Mutating a minibinder against a Rhodobacterales thioesterase domain-containing protein

The target was a thioesterase domain-containing protein from Rhodobacterales.

Target sequence: MNAPSDPKPSFGTLVGMKRLESGSGTCVLELTLRPEHCNINGTVHGGVLATMLDTAGMWAGGPDGQPTPGATVSMTCSYISAVPYGKFDRLVAHARLTKKGRRLYFSDIHILAEPGEKLVANGQAICAVAAERTETSTSA

Starting minibinder: VSDDDEDDDVEYEVAGYILTGRDLKQIARMERIFRKLNAKILSEAKSQKDLLRVTRKLEPKQRAFLAEVPDDEDHEEEFDEALQ

A model of the two together, with the target as the first chain:
Amino acid sequence: MNAPSDPKPSFGTLVGMKRLESGSGTCVLELTLRPEHCNINGTVHGGVLATMLDTAGMWAGGPDGQPTPGATVSMTCSYISAVPYGKFDRLVAHARLTKKGRRLYFSDIHILAEPGEKLVANGQAICAVAAERTETSTSA
Amino acid sequence: VSDDDEDDDVEYEVAGYILTGRDLKQIARMERIFRKLNAKILSEAKSQKDLLRVTRKLEPKQRAFLAEVPDDEDHEEEFDEALQ
């Protein structure tokens, strides 16, 4: 029997990302690599890396164990090194909040391939805070 | 008071959220600052393996600088100095 899914289905659970820690302006996100994460050449797809940057960056701005309600409005991605499946067996994203304002927050993220702490991607995220999304009172 | 009061308070929908013209200006400023950080990491690293060392050096400097500056002002030149 495969391990049951604990959370409600989402893109994050489809990809298989696990949050190792979050809170106090940080997030550590892990992905155990599977063949489905790779392109036909056996290297991790850039979209997987971008998903980890986005997810970790957003969670760095949220309360412990939860992301801030909101959405990424802009993100930079630098794909530094290919990630051959088999040579590496997991990715770890490290995100930290750089600044949090009333409607926006900002984070930096980098991804290490394991074993060996190989830097394979970095990015920065700008996220909107949903506290004023559609039905909340306007700040005075 | 902002330099452009009317544009700063205009509301836009971005990614399903309401942002003001002031927010859009902050986004643009931060995008330029992030681009500078990324360029500095690439220019300072002596090899691909050195990039992690430089990243671990410069990310905290950026965070410390940005924690201390006002959101509503352009700090690009001071940012260049903070990364030295």

Every statement about binding rests on a predicted interface, with structures and outcomes alike computed rather than measured.

The first mutant of the binder, G16W+R56N, had lower predicted affinity than its parent, the starting design. R56, on helix 3, had formed a salt bridge with the target's E117, whereas the shorter, neutral asparagine only grazed target H110. The tryptophan at loop position 16 found no lasting partner, and neighbouring Y17 lost its hydrogen bond to the backbone of target G70. Either mutation could have been responsible, and neither was kept.

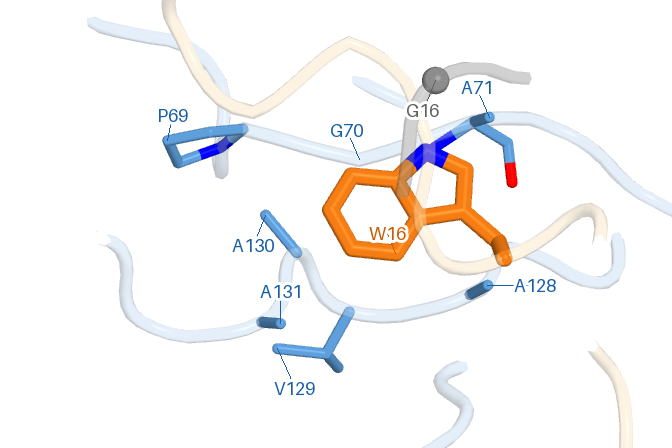
G16W near target G70, A71 and V129, with the old binder laid onto the new pose, the old residue gray, the new one orange and target residues blue. Only one of the repeated predictions is pictured each time, with dashes for its possible hydrogen bonds; the discussion ignores those that don't recur across predictions.

With L19F+R63L, predicted affinity decreased sharply. On binder strand 2, phenylalanine kept the contact L19 had made with target L104 and also reached the target's V73 and A128. On helix 3, leucine still lay against target T98 but gave up R63's packing with target R96 and its salt bridge to target D108. The lost arginine contacts may have outweighed the added packing, although the larger ring could also have been a poor fit.

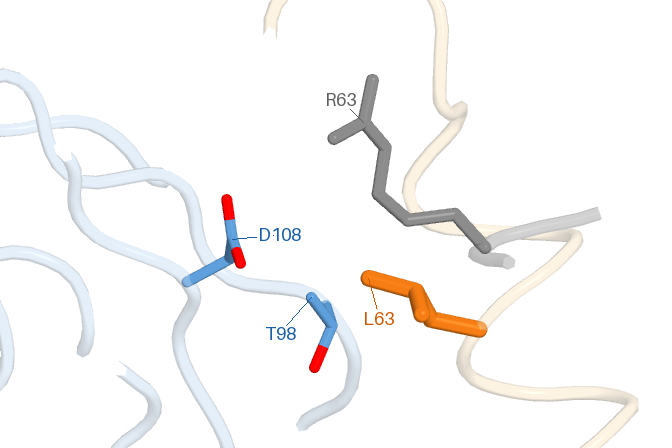
R63L beside target T98 and D108, with the old binder overlaid on the new pose.

D23E+E31F, both on helix 2, also caused a large decrease in predicted affinity. E23 preserved the salt bridge to target R103 and added contact with target L104. F31 spread over the target's S74, M75, T76 and I126 but could not replace E31's hydrogen bond to that serine, and binder Y17 again lost its bond to target G70. Covering hydroxyl groups without offering them a partner is often costly, which makes E31F the likelier culprit, though it was not tested alone.

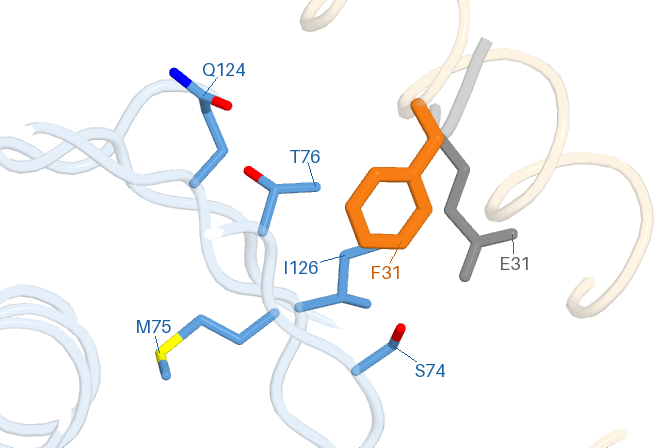
E31F with target S74, M75, T76 and I126.

Predicted affinity fell steeply for Y17H+L66K. On strand 2, histidine retained the target's G70, A71 and A128 as neighbours, but lost tyrosine's hydrogen bond and its reach to target V129 and A130. On helix 3, L66 had rested on target T98 and made a backbone hydrogen bond to target K99, and lysine did neither. The whole binder also shifted, so the damage could not be assigned to one site.

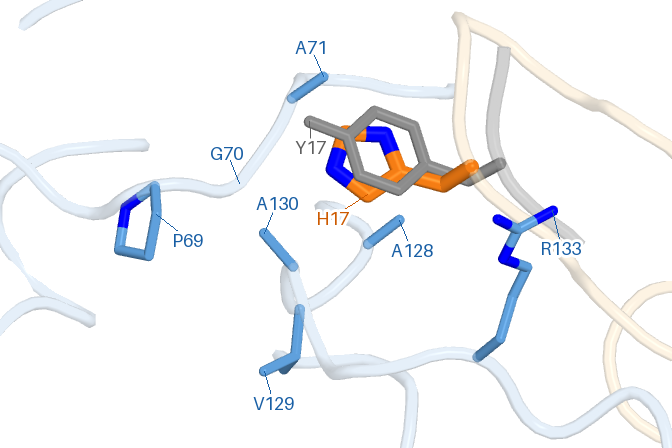
Y17H among target G70, A71, A128, V129 and A130.

L52R+R63L lowered predicted affinity by a wide margin. L52, on helix 3, had made a hydrophobic contact with target L112, while the charged replacement settled against nothing. L63 touched target R96 this time, again without a salt bridge to target D108. Both mutants containing R63L fared very poorly, which cast suspicion on it, but each carried a second mutation.

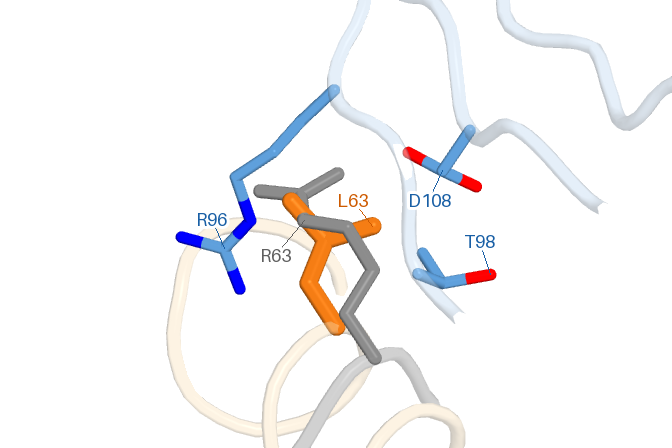
R63L with target R96, T98 and D108, the old binder superimposed on the new pose.

The single mutation L51P decreased predicted affinity. Leucine had only brushed the target's I80 and L119, and proline actually sat more firmly against the latter. Farther along helix 3, however, R56 and R63 lost their salt bridges to target E117 and D108. Proline lacks the backbone NH that a helix uses for hydrogen bonding, so it plausibly disturbed how this helix met the target.

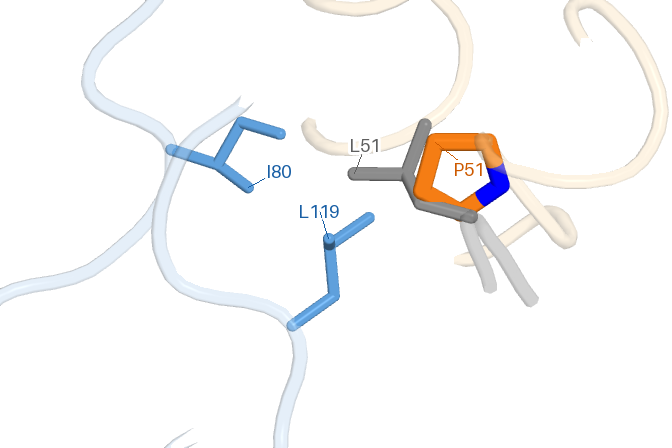
L51P next to target I80 and L119.

For I41L+D71P, predicted affinity went down, leaving the starting design as the parent. Leucine at position 41, on helix 2, made no more than the same glancing contact with target N122 as isoleucine had. In the loop after helix 3, proline replaced D71's salt bridge to target K99 with simple packing, and binder R63's bridge to target D108 also disappeared. The lost charge pairs offered the readiest explanation.

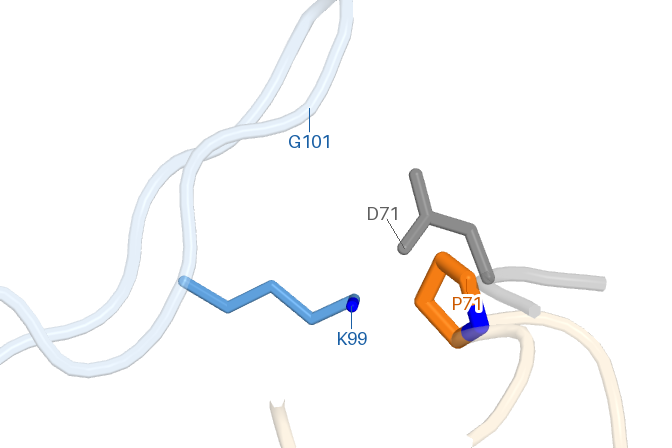
D71P near target K99 and G101.

I41M+E59F increased predicted affinity and became the new parent. The longer, flexible methionine packed against target N122, which also gained a hydrogen bond from binder N38. On helix 3, E59 had hydrogen-bonded to target H110 but held its negative charge close to target D108. Phenylalanine instead lay across the target's R96, T98 and D108. Relief of that repulsion and the new packing probably outweighed the loss of both E59's hydrogen bond and binder R63's salt bridge, although the share of each mutation remained unknown.

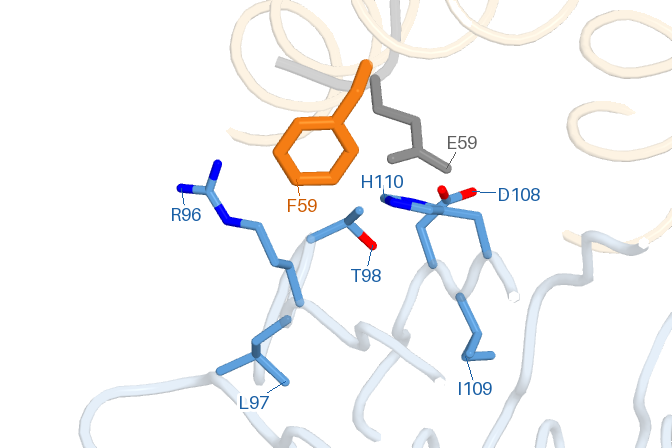
E59F with target R96, T98, D108 and H110.

On this new parent, F59H+R63E reduced predicted affinity. Glutamate formed a salt bridge with target R96, but neither new side chain kept its predecessor's contact with target T98. Binder V69 also lost its backbone hydrogen bond to target K99. An attractive new charge pair apparently did not make up for the contacts surrendered around it.

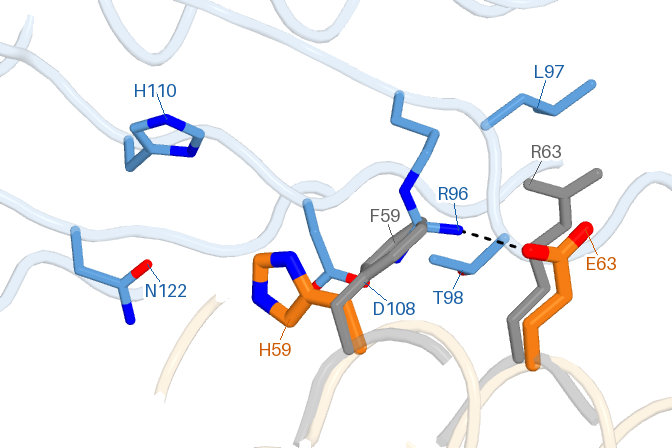
F59H and R63E facing target R96, T98 and D108.

Predicted affinity decreased with L52A alone. Alanine was too short to reach target L112 and merely skimmed the target's I80 and L119. Elsewhere, binder F34 lost contact with target F106, and binder N38 lost its bond to target N122. This mutant isolated position 52 and, in agreement with the earlier arginine substitution, suggested that a sizeable hydrophobic side chain suited it.

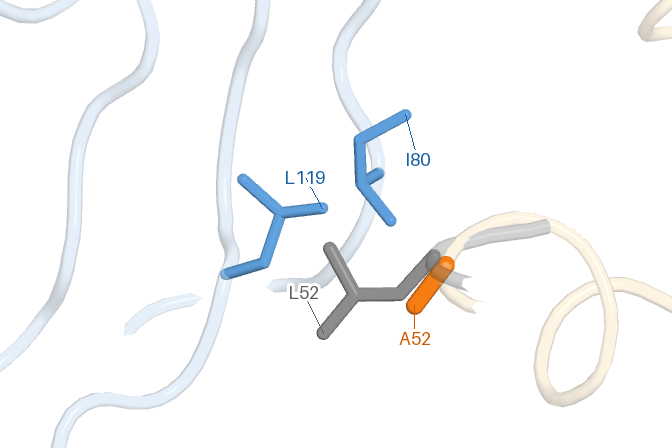
L52A near target I80 and L119, with the old binder laid over the new pose.

A15T+L19W brought a large drop in predicted affinity. Threonine at loop position 15 lost even alanine's faint contacts. Tryptophan reached target V73, but the binder shifted: V14 left that same valine, Q48 lost its hydrogen bond to the backbone of target I80, and D71 lost its bridge to target K99. Together with L19F, this hinted that position 19 had little room for an aromatic ring, though neither substitution was tested alone.

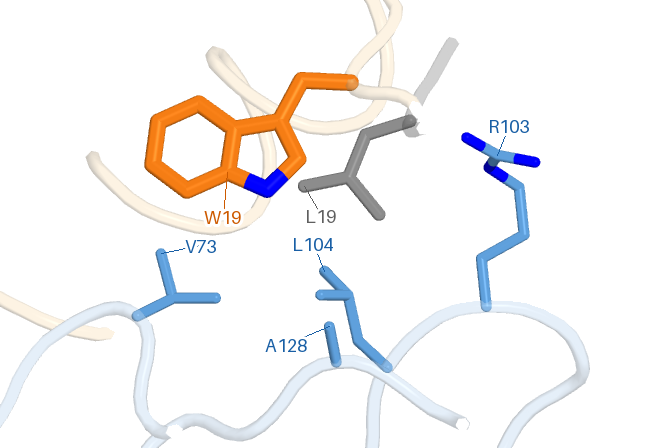
L19W among target V73, R103, L104 and A128.

M41I+L51P had lower predicted affinity than the parent. Restoring isoleucine loosened the contact with target N122. Proline this time leaned on target I80, while nearby binder Q48 lost its hydrogen bond to that residue's backbone. Because L51P had already been unfavorable alone, this result could not establish how much M41 was worth.

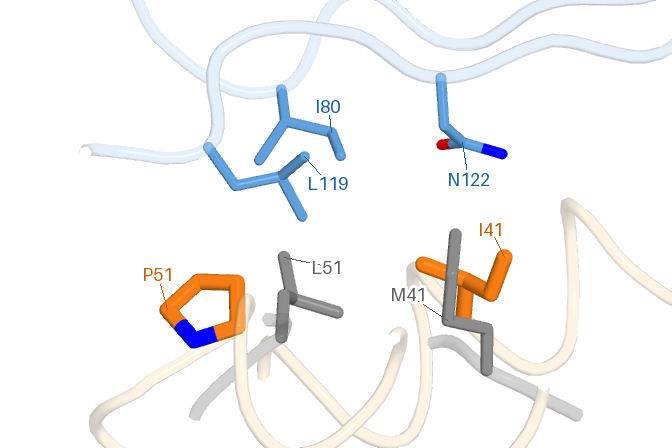
L51P and M41I with target I80, L119 and N122.

Q62A raised predicted affinity and was carried forward alongside I41M+E59F. Glutamine, on helix 3, had touched target T98, while alanine had no persistent contact, so the benefit seemed indirect. Binder T55 gained a hydrogen bond to target N122 as binder N38 lost one. Binder F59 exchanged target R96 for target N122, and binder R63 regained contact with that arginine. A small residue that favors helices may have let its neighbours settle more comfortably.

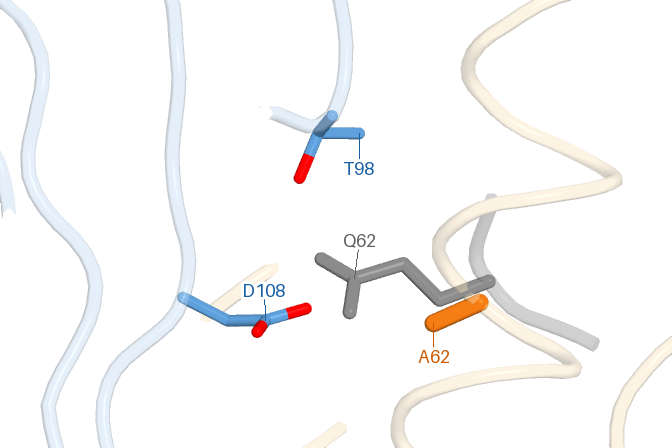
Q62A beside target T98 and D108.

Applied to the updated parent, L51P again decreased predicted affinity. L51 now sat against target I80, and proline reduced this to a light touch. Binder Q48 also lost both its packing and its hydrogen bond with that isoleucine. The lost contacts varied among the mutants containing L51P, consistent with a general disturbance of helix 3.

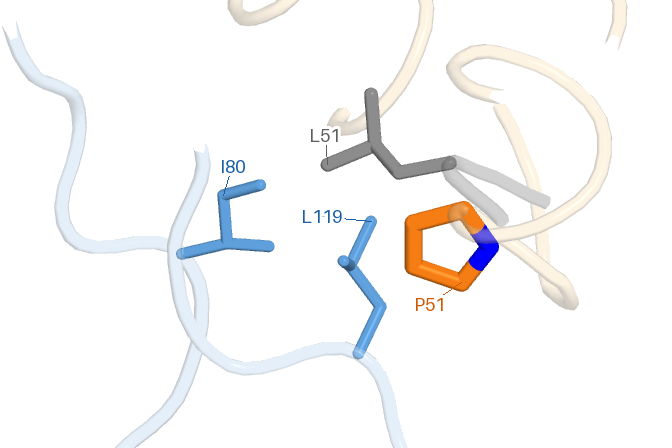
L51P alongside target I80 and L119.

A decrease in predicted affinity also followed A67W. Alanine, late in helix 3, had scarcely met the target's T98 and K99, and tryptophan packed against both. Earlier in the helix, however, T55 lost its contacts with target H110 and N122, and F59 also left that asparagine. The bulky ring seemed to gain local contact at the expense of the arrangement seen after Q62A.

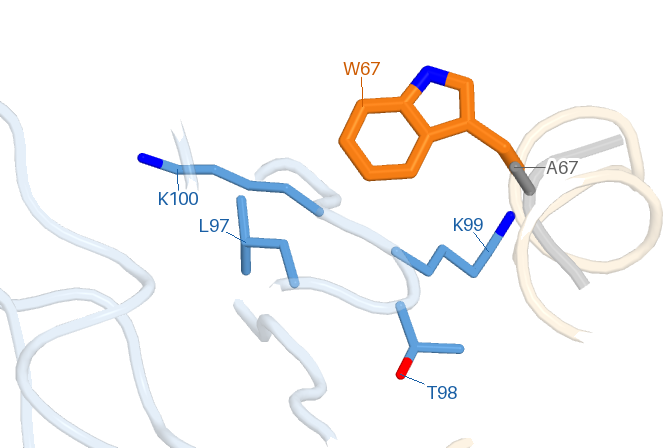
A67W near target L97, T98, K99 and K100.

I33F+V69I left predicted affinity essentially unchanged, and the parent was retained. Position 33, on helix 2, did not engage the target with either side chain. Loop residue 69 bonded to target K99 through its backbone, which isoleucine could do as well as valine.

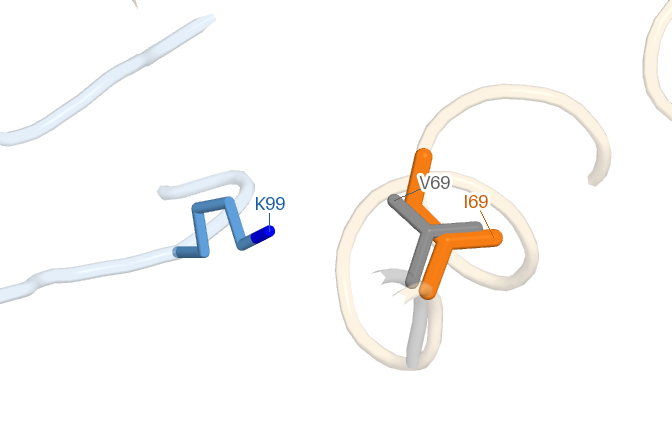
V69I next to target K99.

With D4S+E81A, predicted affinity stayed about level, and neither mutation was adopted. These positions, on helices 1 and 4, had no sustained contact with the target before or after, which probably explained why removing their negative charges mattered so little.

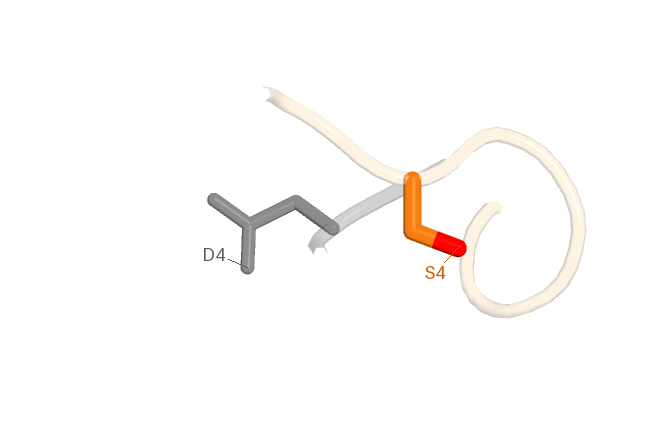
D4S, with no target residue near enough to be drawn.

The best design overall was I41M+E59F+Q62A, with a confidently modelled interface and much higher predicted affinity than the starting minibinder.

Final sequence: VSDDDEDDDVEYEVAGYILTGRDLKQIARMERIFRKLNAKMLSEAKSQKDLLRVTRKLFPKARAFLAEVPDDEDHEEEFDEALQ

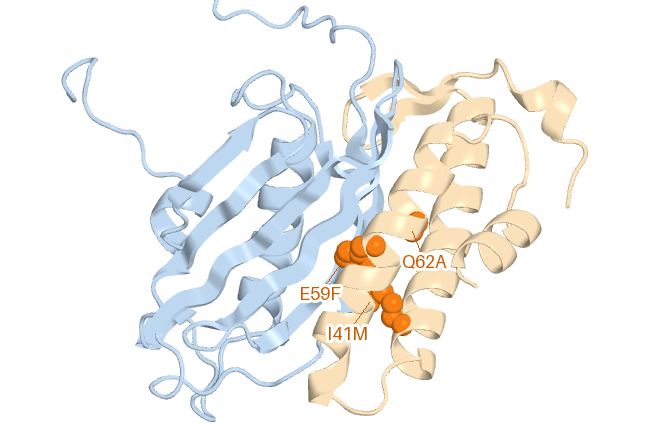
The whole final complex, with the target pale blue, the binder pale orange and side chains that differ from the start as orange spheres.

The predictions favored a binder that covered the target's strands with hydrophobic side chains interspersed with matched polar groups. On strand 2, Y17 supplied both a ring and a hydrogen bond at target G70. On helix 2, Q26, I27, M30 and F34 covered the target's L104, F106 and I126, although these binder positions were never varied. Around them, an acid at 23 paired with target R103, E31 and N38 bonded to target S74 and Q124, and methionine was retained at 41.

Along helix 3, the predictions favored Q48 and leucines at 51 and 52 against the target's I80, L112 and L119, with T55 bonding to target N122. They also favored an uncharged aromatic ring at 59 beside target D108, a small residue at 62, and arginines at 56 and 63 facing target E117 and D108. Binder L66, the backbone of residue 69 and the acidic D71 held the target's T98 and K99.

The clearest things to avoid in these models were proline at binder position 51, alanine at 52 and tryptophan at 67. Paired mutations argued less directly against aromatic rings at 19 and 31, and against replacing Y17, R56, R63, L66 or D71. Extra local packing often came with lower predicted affinity when hydrogen bonds or salt bridges were lost along with it.